The target was small nuclear ribonucleoprotein G from jawed vertebrates (Gnathostomata).

Target sequence: MSKAHPPELKKFMDKKLSLKLNGGRHVQGILRGFDPFMNLVIDECVEVAHGGQQNNIGMVVIRGNSIIMLEALERV

Starting nanobody, numbered sequentially along the chain: EVQLVESGGGVVQPGRSLRLSCAASGFTISDYQMHWVRQAPGKGLEWIGNIFPGGGTNYNPSLKSLVTISRDDSTNTLYLQMNSLRAEDTAIYYCARLAERRGDGDSVGDDSWGKGTLVTVSS

Modelled complex:
């Protein structure tokens, strides 16, 4: 499972991330905060639907235990 | 009915301190992560920090030395202490219970935001 540890998350602050979640979901958004349990506060969060349509969800917490893969979409 | 009501905003001089309050009703704030978020004029949302049910706090690294989040469980009230205020701290300040998204399960809690309280830092 490709998860960043909390110290590594600091360098992703305010960067756009791509997150693959369990259950087959894929979201993108801007990292605004995190906690020791890898829960992430994601702003401008969008879920990428079939056909490439994006649905804006706003600012949410992504549960850390749902994250399968985390990738920065910007250089860190 | 879940409600969050912020108060304590106003016009303050640079260098002063200000404590904002957020009165919660319809739920027990100590059962949820609670958040402070602000929005400066013409800008996007900026997450300030949170407080866990157990009382641990996390802060936006750029604000960590300037802010403190606390909670009074007996009055169901969340606080944001801000020190050494600067003009760039002018914003609407919101308290929020943010929805938590999972990949394969139901969300924990629905999104609840207060209306916000305006803080203007001006000489």
């Amino acid at each position: 499972m490709s998860k960043a540890h909390p110290p590594e998350l600091k360098k992703f602050m305010d960067k756009k991330l791509s997150l693959k979640l369990n259950g087959g979901r894929h979201v993108q958004g801007i990292l605004r905060g995190f906690d020791p349990f890898m829960n992430l506060v994601i702003d401008e969060c969008v879920e990428v639907a079939h056909g490439g349509q994006q649905n804006n969800i706003g600012m949410v917490v992504i549960r850390g235990n749902s994250i399968i893969m985390l990738e920065a979409l910007e250089r860190v | 009915e879940v409600q969050l009501v912020e108060s304590g905003g106003g016009v303050v001089q640079p260098g002063r301190s200000l404590r904002l309050s957020c009165a919660a009703s319809g739920f027990t704030i100590s059962d949820y992560q609670m958040h402070w978020v602000r929005q400066a004029p013409g800008k996007g949302l900026e997450w300030i920090g949170n407080i866990f049910p157990g009382g641990g706090t996390n802060y936006n690294p750029s604000l960590k030395s300037l802010v403190t989040i606390s909670r009074d469980d007996s009055t169901n009230t969340l606080y944001l202490q801000m020190n050494s205020l600067r003009a760039e701290d002018t914003a609407i300040y919101y308290c929020a219970r943010l929805a938590e998204r999972r990949g394969d399960g139901d969300s924990v809690g629905d999104d609840s935001w207060g209306k916000g309280t305006l803080v203007t830092v001006s000489s």

Every structure and binding outcome described here was predicted by computation rather than measured.

## Mutant 1: R102T and G103Q

R102T with G103Q seemed to diminish predicted affinity. In the starting binder's CDR3 loop, R102 lay against target R63, the backbones of both edited residues hydrogen-bonded to target R25, and that of G103 also bonded to target S66. The mutant could not be placed reliably on the target. The loop may have needed glycine's flexibility, though the paired edits left the cause open. The starting design was retained.

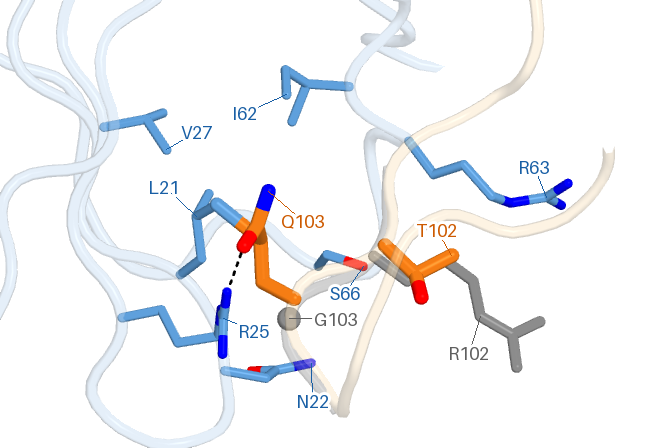
R102T and G103Q near target R25, R63 and S66, with old side chains in gray, new ones in orange and target residues in blue. In every panel, a dashed line is a polar contact in that particular model; the text goes by what most predictions agree on, which may be fewer bonds.

## Mutant 2: E100W and D104N

Against the starting design, the mutant with E100W and D104N lost on predicted affinity. In CDR3, E100 had touched target V61 and formed a salt bridge with target R63, while D104 had made a backbone hydrogen bond to target N22. No dependable pose emerged. Tryptophan cannot form a salt bridge, which offered one possible explanation, and neither edit was kept.

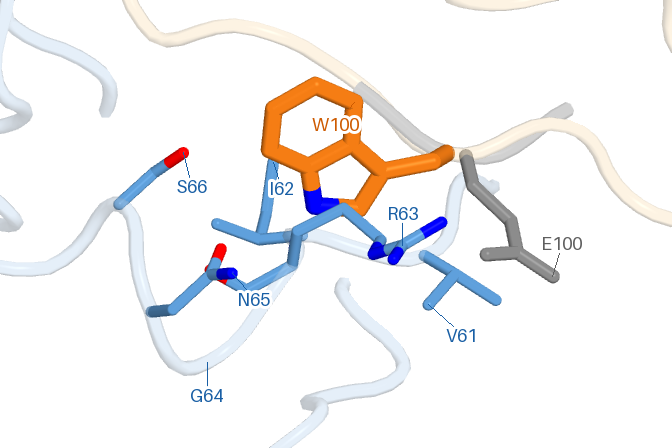
E100W, laid onto the earlier design's pose, near target V61 and R63.

## Mutant 3: L98F

The L98F mutant was predicted to lose affinity for the target. Binder L98, early in CDR3, had rested against the hydrophobic target residues M59 and V61, whereas the mutant's binding mode was uncertain. Since phenylalanine is also hydrophobic, its larger, rigid ring was the likelier problem. Leucine stayed.

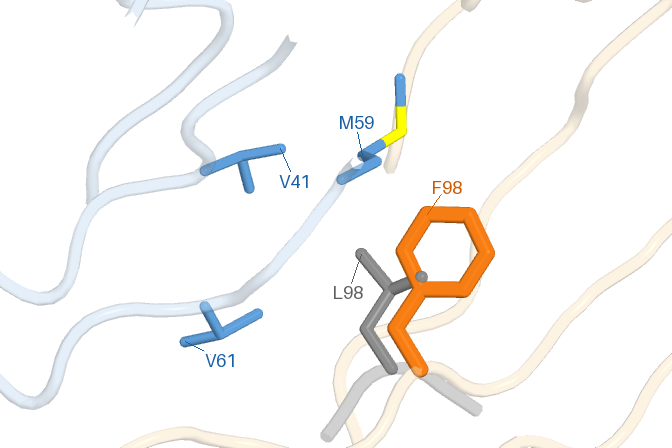
L98F beside target V41, M59 and V61.

## Mutant 4: R101I

R101I seemed to enhance predicted affinity greatly. Like the arginine, the new CDR3 isoleucine touched target V60 and I62 and hydrogen-bonded, backbone to backbone, with target V61 and R63. It no longer reached target I57, which binder V108 now contacted.

Isoleucine is hydrophobic and favors an extended backbone, so it probably suited this nonpolar target strand better than a long, charged side chain did. This mutant became the best design so far.

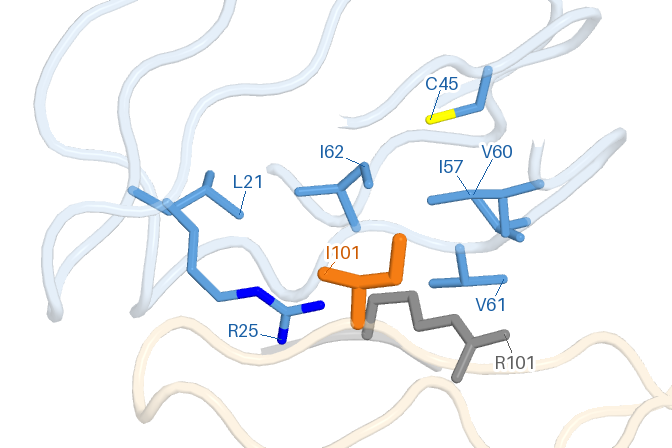
R101I among target L21, I57, V60 and I62.

## Mutant 5: A99F and I101D

Against the best design so far, the mutant with A99F and I101D lost heavily on predicted affinity. Both CDR3 positions kept their backbone bonds to the target strand, and F99 added contact with target V60. D101 lost its own contact with V60 and formed a salt bridge with target R25, but sat near the like charge of target E47. Binder F52 also left target F37, and binder R102 lost its bond to R25.

The new salt bridge apparently could not offset placing a charge at a hydrophobic site, although A99F may have contributed. Both edits were dropped.

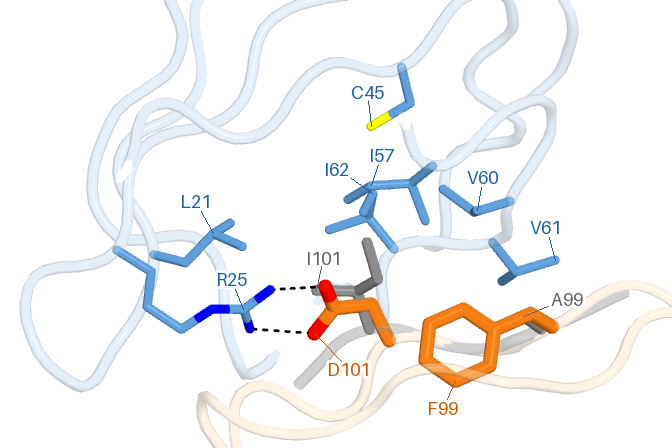
A99F and I101D near target R25, V60, V61 and I62.

## Mutant 6: I101N

The I101N mutant was expected to lose a great deal of affinity. Where isoleucine had fitted against target V60 and I62, asparagine gave no trustworthy model of the complex. Asparagine is similar in size but polar, so this single edit suggested that being uncharged was not enough and that hydrophobicity mattered. I101 was retained.

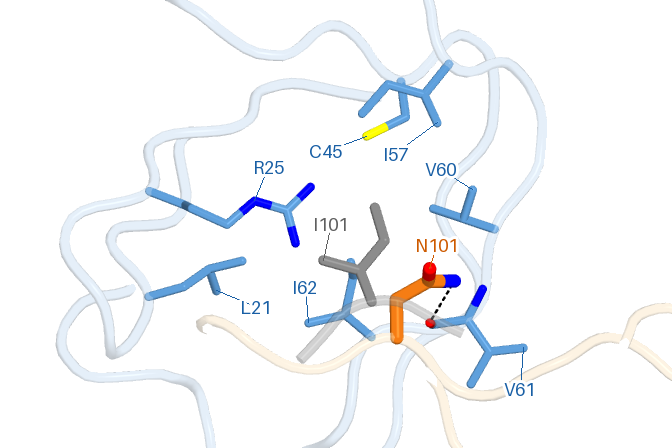
I101N beside target V60, V61 and I62.

## Mutant 7: E100S and I101T

E100S with I101T seemed to diminish predicted affinity sharply. Serine removed the charge that had paired with target R63. Threonine kept isoleucine's branching but offered less nonpolar surface to target V60 and I62. Either change could have been responsible, and the mutant's pose was too uncertain to interpret. Neither edit went forward.

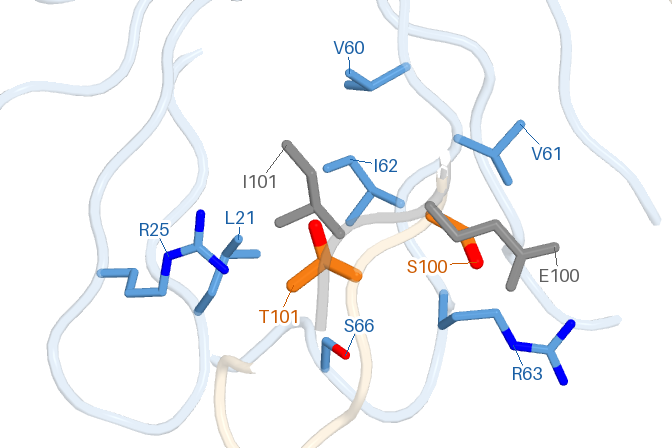
E100S and I101T near target V60, I62 and R63.

## Mutant 8: G103I

Compared with the best design so far, G103I fell far behind on modelled affinity. The backbone of binder G103 had hydrogen-bonded to target G23 and S66, and with isoleucine there, no convincing pose was found. Glycine permits close approaches and backbone angles that a branched residue resists, which probably mattered in this part of CDR3. Glycine stayed.

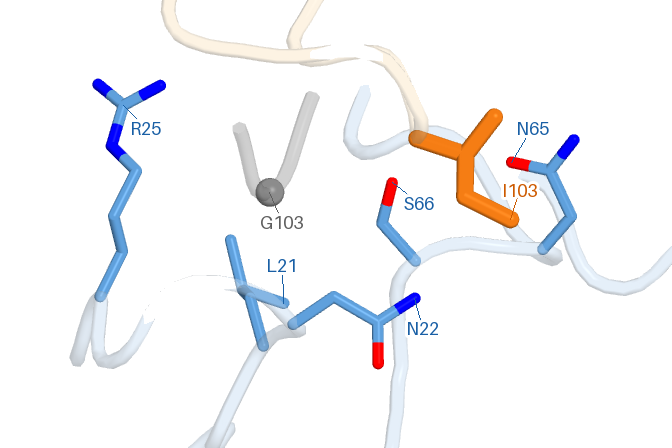
G103I, laid onto the earlier design's pose, near target N22, R25 and S66.

## Mutant 9: N58S, L98I and E100R

The mutant with N58S, L98I and E100R was predicted to lose much of its affinity. Binder N58, in CDR2, had touched target D35, L98 had met target M59 and V61, and E100 had paired with target R63. The new contacts could not be established. Repulsion between R100 and target R63 was plausible, but could not be separated from the other changes. All three edits were discarded.

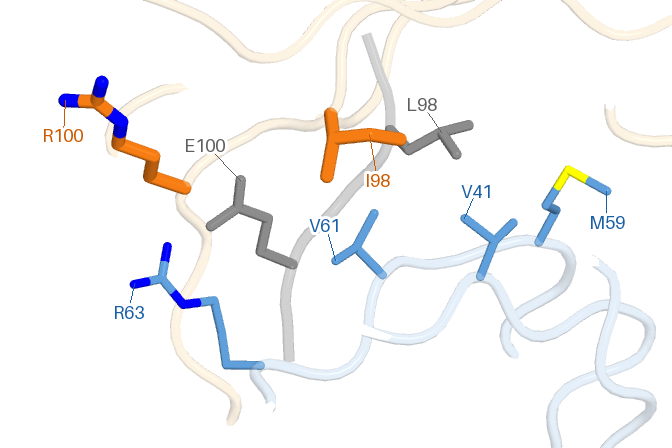
L98I and E100R, laid onto the earlier design's pose, near target M59, V61 and R63.

## Mutant 10: A99R and R102D

A99R with R102D seemed to enhance predicted affinity. R99 kept the backbone bond to target V61 and reached target I57, lying against it and hydrogen-bonding to its backbone. D102 remained against target R63 without arginine's like charge, and its backbone bonded to target S66 instead of R25. Binder F52 lost contact with target F37, and binder V108 with I57.

Longer reach at 99, reduced repulsion at 102, or both may have helped. The pair was carried forward alongside I101.

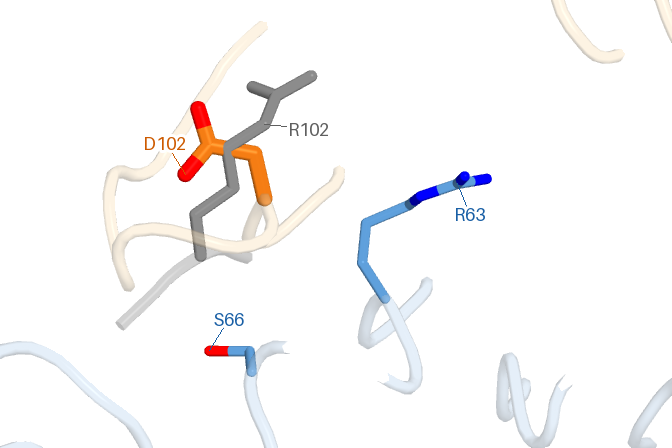
R102D beside target R63 and S66.

## Mutant 11: D102H, D104S and S107L

Against the best design so far, the mutant with D102H, D104S and S107L won on predicted affinity. H102 lay against target R63 and S66, hydrogen-bonded to target N65, and regained the backbone bond to target R25. Position 104 only grazed the target before and after. Further along CDR3, L107 exchanged serine's hydrogen bond to R25 for contact with R63, and binder F52 returned to target F37.

Broader contact around R63 may have explained the gain, and all three edits were kept.

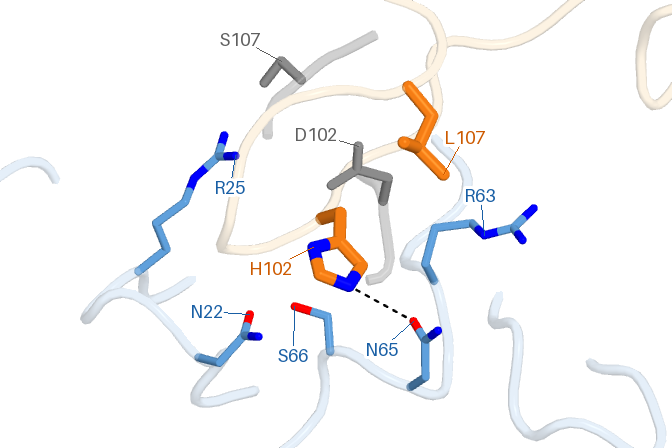
D102H and S107L near target R25, R63, N65 and S66.

## Mutant 12: H102D

The H102D mutant was expected to lose affinity for the target. Aspartate made only a backbone bond to target S66, giving up histidine's contacts with target R25, R63 and N65. Elsewhere the changes were mixed: binder I101 reached target L21, for example, while binder F52 left target D35 and F37. This single reversal suggested that the histidine ring fitted the polar patch better than a short acid, so H102 stayed.

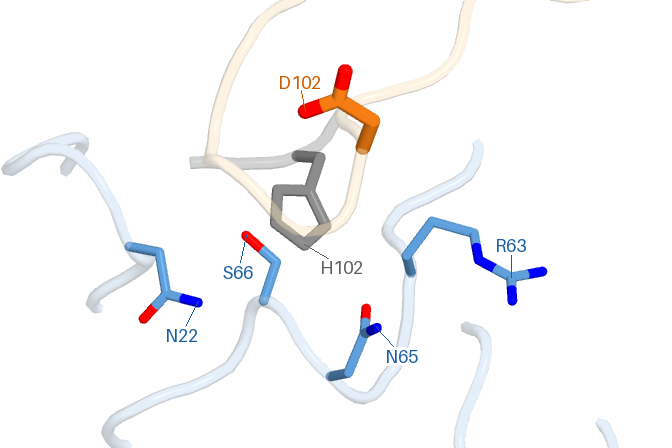
H102D near target R63, N65 and S66.

## Mutant 13: H102D and G105S

H102D with G105S seemed to leave predicted affinity about intact. This time D102 kept the contact with target R63 and the backbone bond to target R25. In CDR3, S105 also bonded to R25 through its backbone, where glycine had only brushed it, although binder G103 lost its bond to target S66. G105S thus appeared to compensate for H102D, but the tie left the best design so far unchanged.

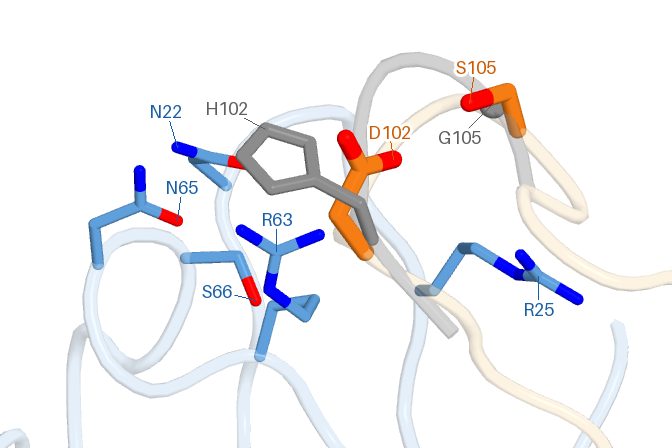
H102D and G105S near target N22, R25 and R63.

## Mutant 14: L107Q

Set against the best design so far, L107Q lost on computed affinity. Leucine had leaned on target R63, whereas glutamine found no lasting partner. Binder H102 also lost contact with target S66, and binder G103 its bond to target N22. Leucine may have steadied the loop by covering the nonpolar stem of the arginine, and it was retained.

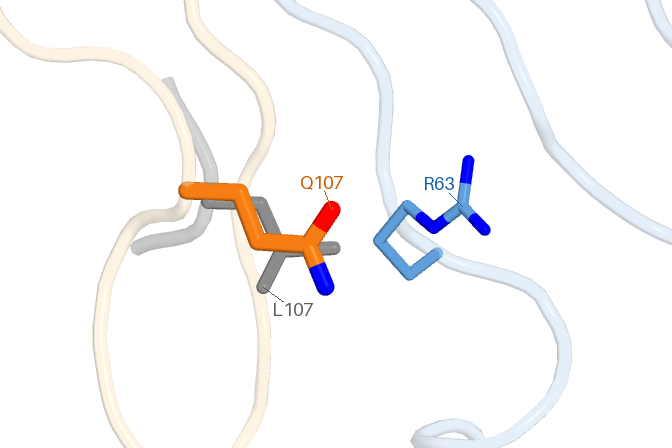
L107Q beside target R63.

## Mutant 15: Q33E, S104L and D106Y

The mutant with Q33E, S104L and D106Y was predicted to suffer a large loss of affinity. E33, at a previously marginal CDR1 position, formed a salt bridge with target R63, and L104 met target R25. In CDR3, Y106 reached target I57 and V60 but gave up aspartate's salt bridge with R25.

The binder shifted, separating its F52, L98 and R99 from target D35, M59 and V60, respectively. The new contacts apparently came at the expense of more useful ones, and none of the edits was kept.

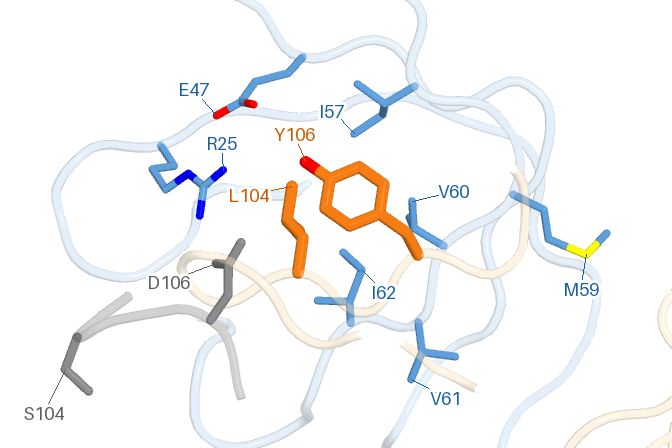
S104L and D106Y near target R25, I57 and V60, with the old binder laid onto the new pose.

## Mutant 16: L98M and L107D

L98M with L107D seemed to diminish predicted affinity. M98 kept leucine's partners and added target V41 and V60, while D107 left target R63 for a salt bridge with target R25. However, binder R99 lost target V60, and binder H102 lost target N65 and S66. As with L107Q, removing leucine may have unsettled the loop, though the effect of L98M alone remained unknown. Both edits were dropped.

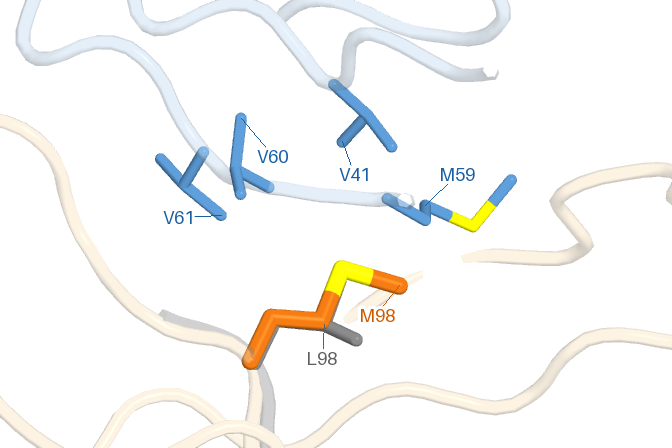
L98M among target V41, M59, V60 and V61.

## Mutant 17: I101R

Against the best design so far, I101R lost by a wide margin on predicted affinity. Arginine kept the backbone bonds to target V61 and R63 but no longer lay against target V60 and I62. It formed a salt bridge with target E47 while approaching the like charge of target R25. The pose moved, and binder H102 lost its bond to R25. Again, a salt bridge appeared to be a poor substitute for hydrophobic contact here, and I101 stayed.

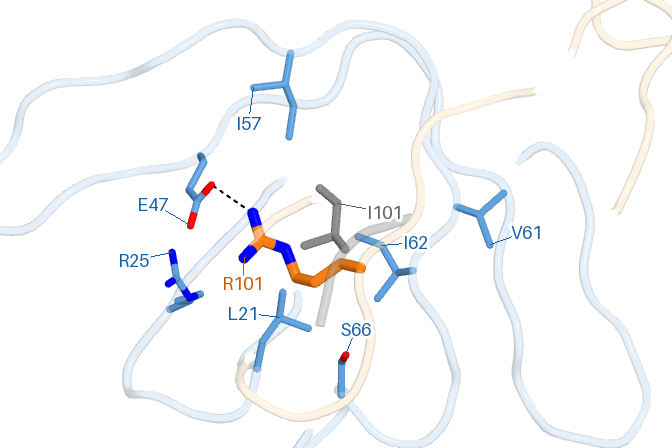
I101R near target R25, E47, I62 and S66.

## What the target wanted from a binder

The best design overall was mutant 11, predicted to bind far better than the start and modelled with a confident interface. Its net edits were A99R, R101I, R102H, D104S and S107L.

Final sequence: EVQLVESGGGVVQPGRSLRLSCAASGFTISDYQMHWVRQAPGKGLEWIGNIFPGGGTNYNPSLKSLVTISRDDSTNTLYLQMNSLRAEDTAIYYCARLREIHGSGDLVGDDSWGKGTLVTVSS

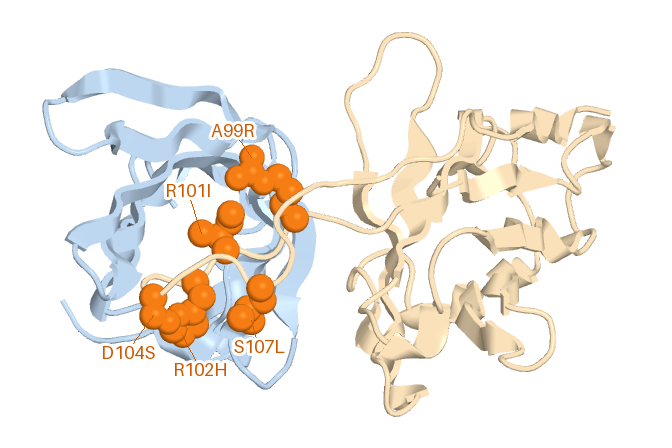
The final complex, with the target in pale blue, the binder in pale orange and side chains that differ from the start as orange spheres.

The predictions favored a CDR3 whose backbone, at positions 99 and 101, paired with target V61 and R63. Around it, binder V37, L45 and W113 gathered on target M59, binder W47 covered target R32, G33 and V41, and binder F52 and N58 met target D35.

The clearest side-chain preferences in the binder were hydrophobic isoleucine at 101, against target V60 and I62, and glycine at 103. Single edits also supported leucine over phenylalanine at 98, histidine over aspartate at 102, and leucine over glutamine at 107. Acids at 100 and 106, paired with target R63 and R25, and arginine at 99 had support only from combined edits.

The predictions argued against polar or charged residues at 101, bulk at 103, and combinations that added salt bridges or nonpolar contacts while disturbing the existing fit of the loop.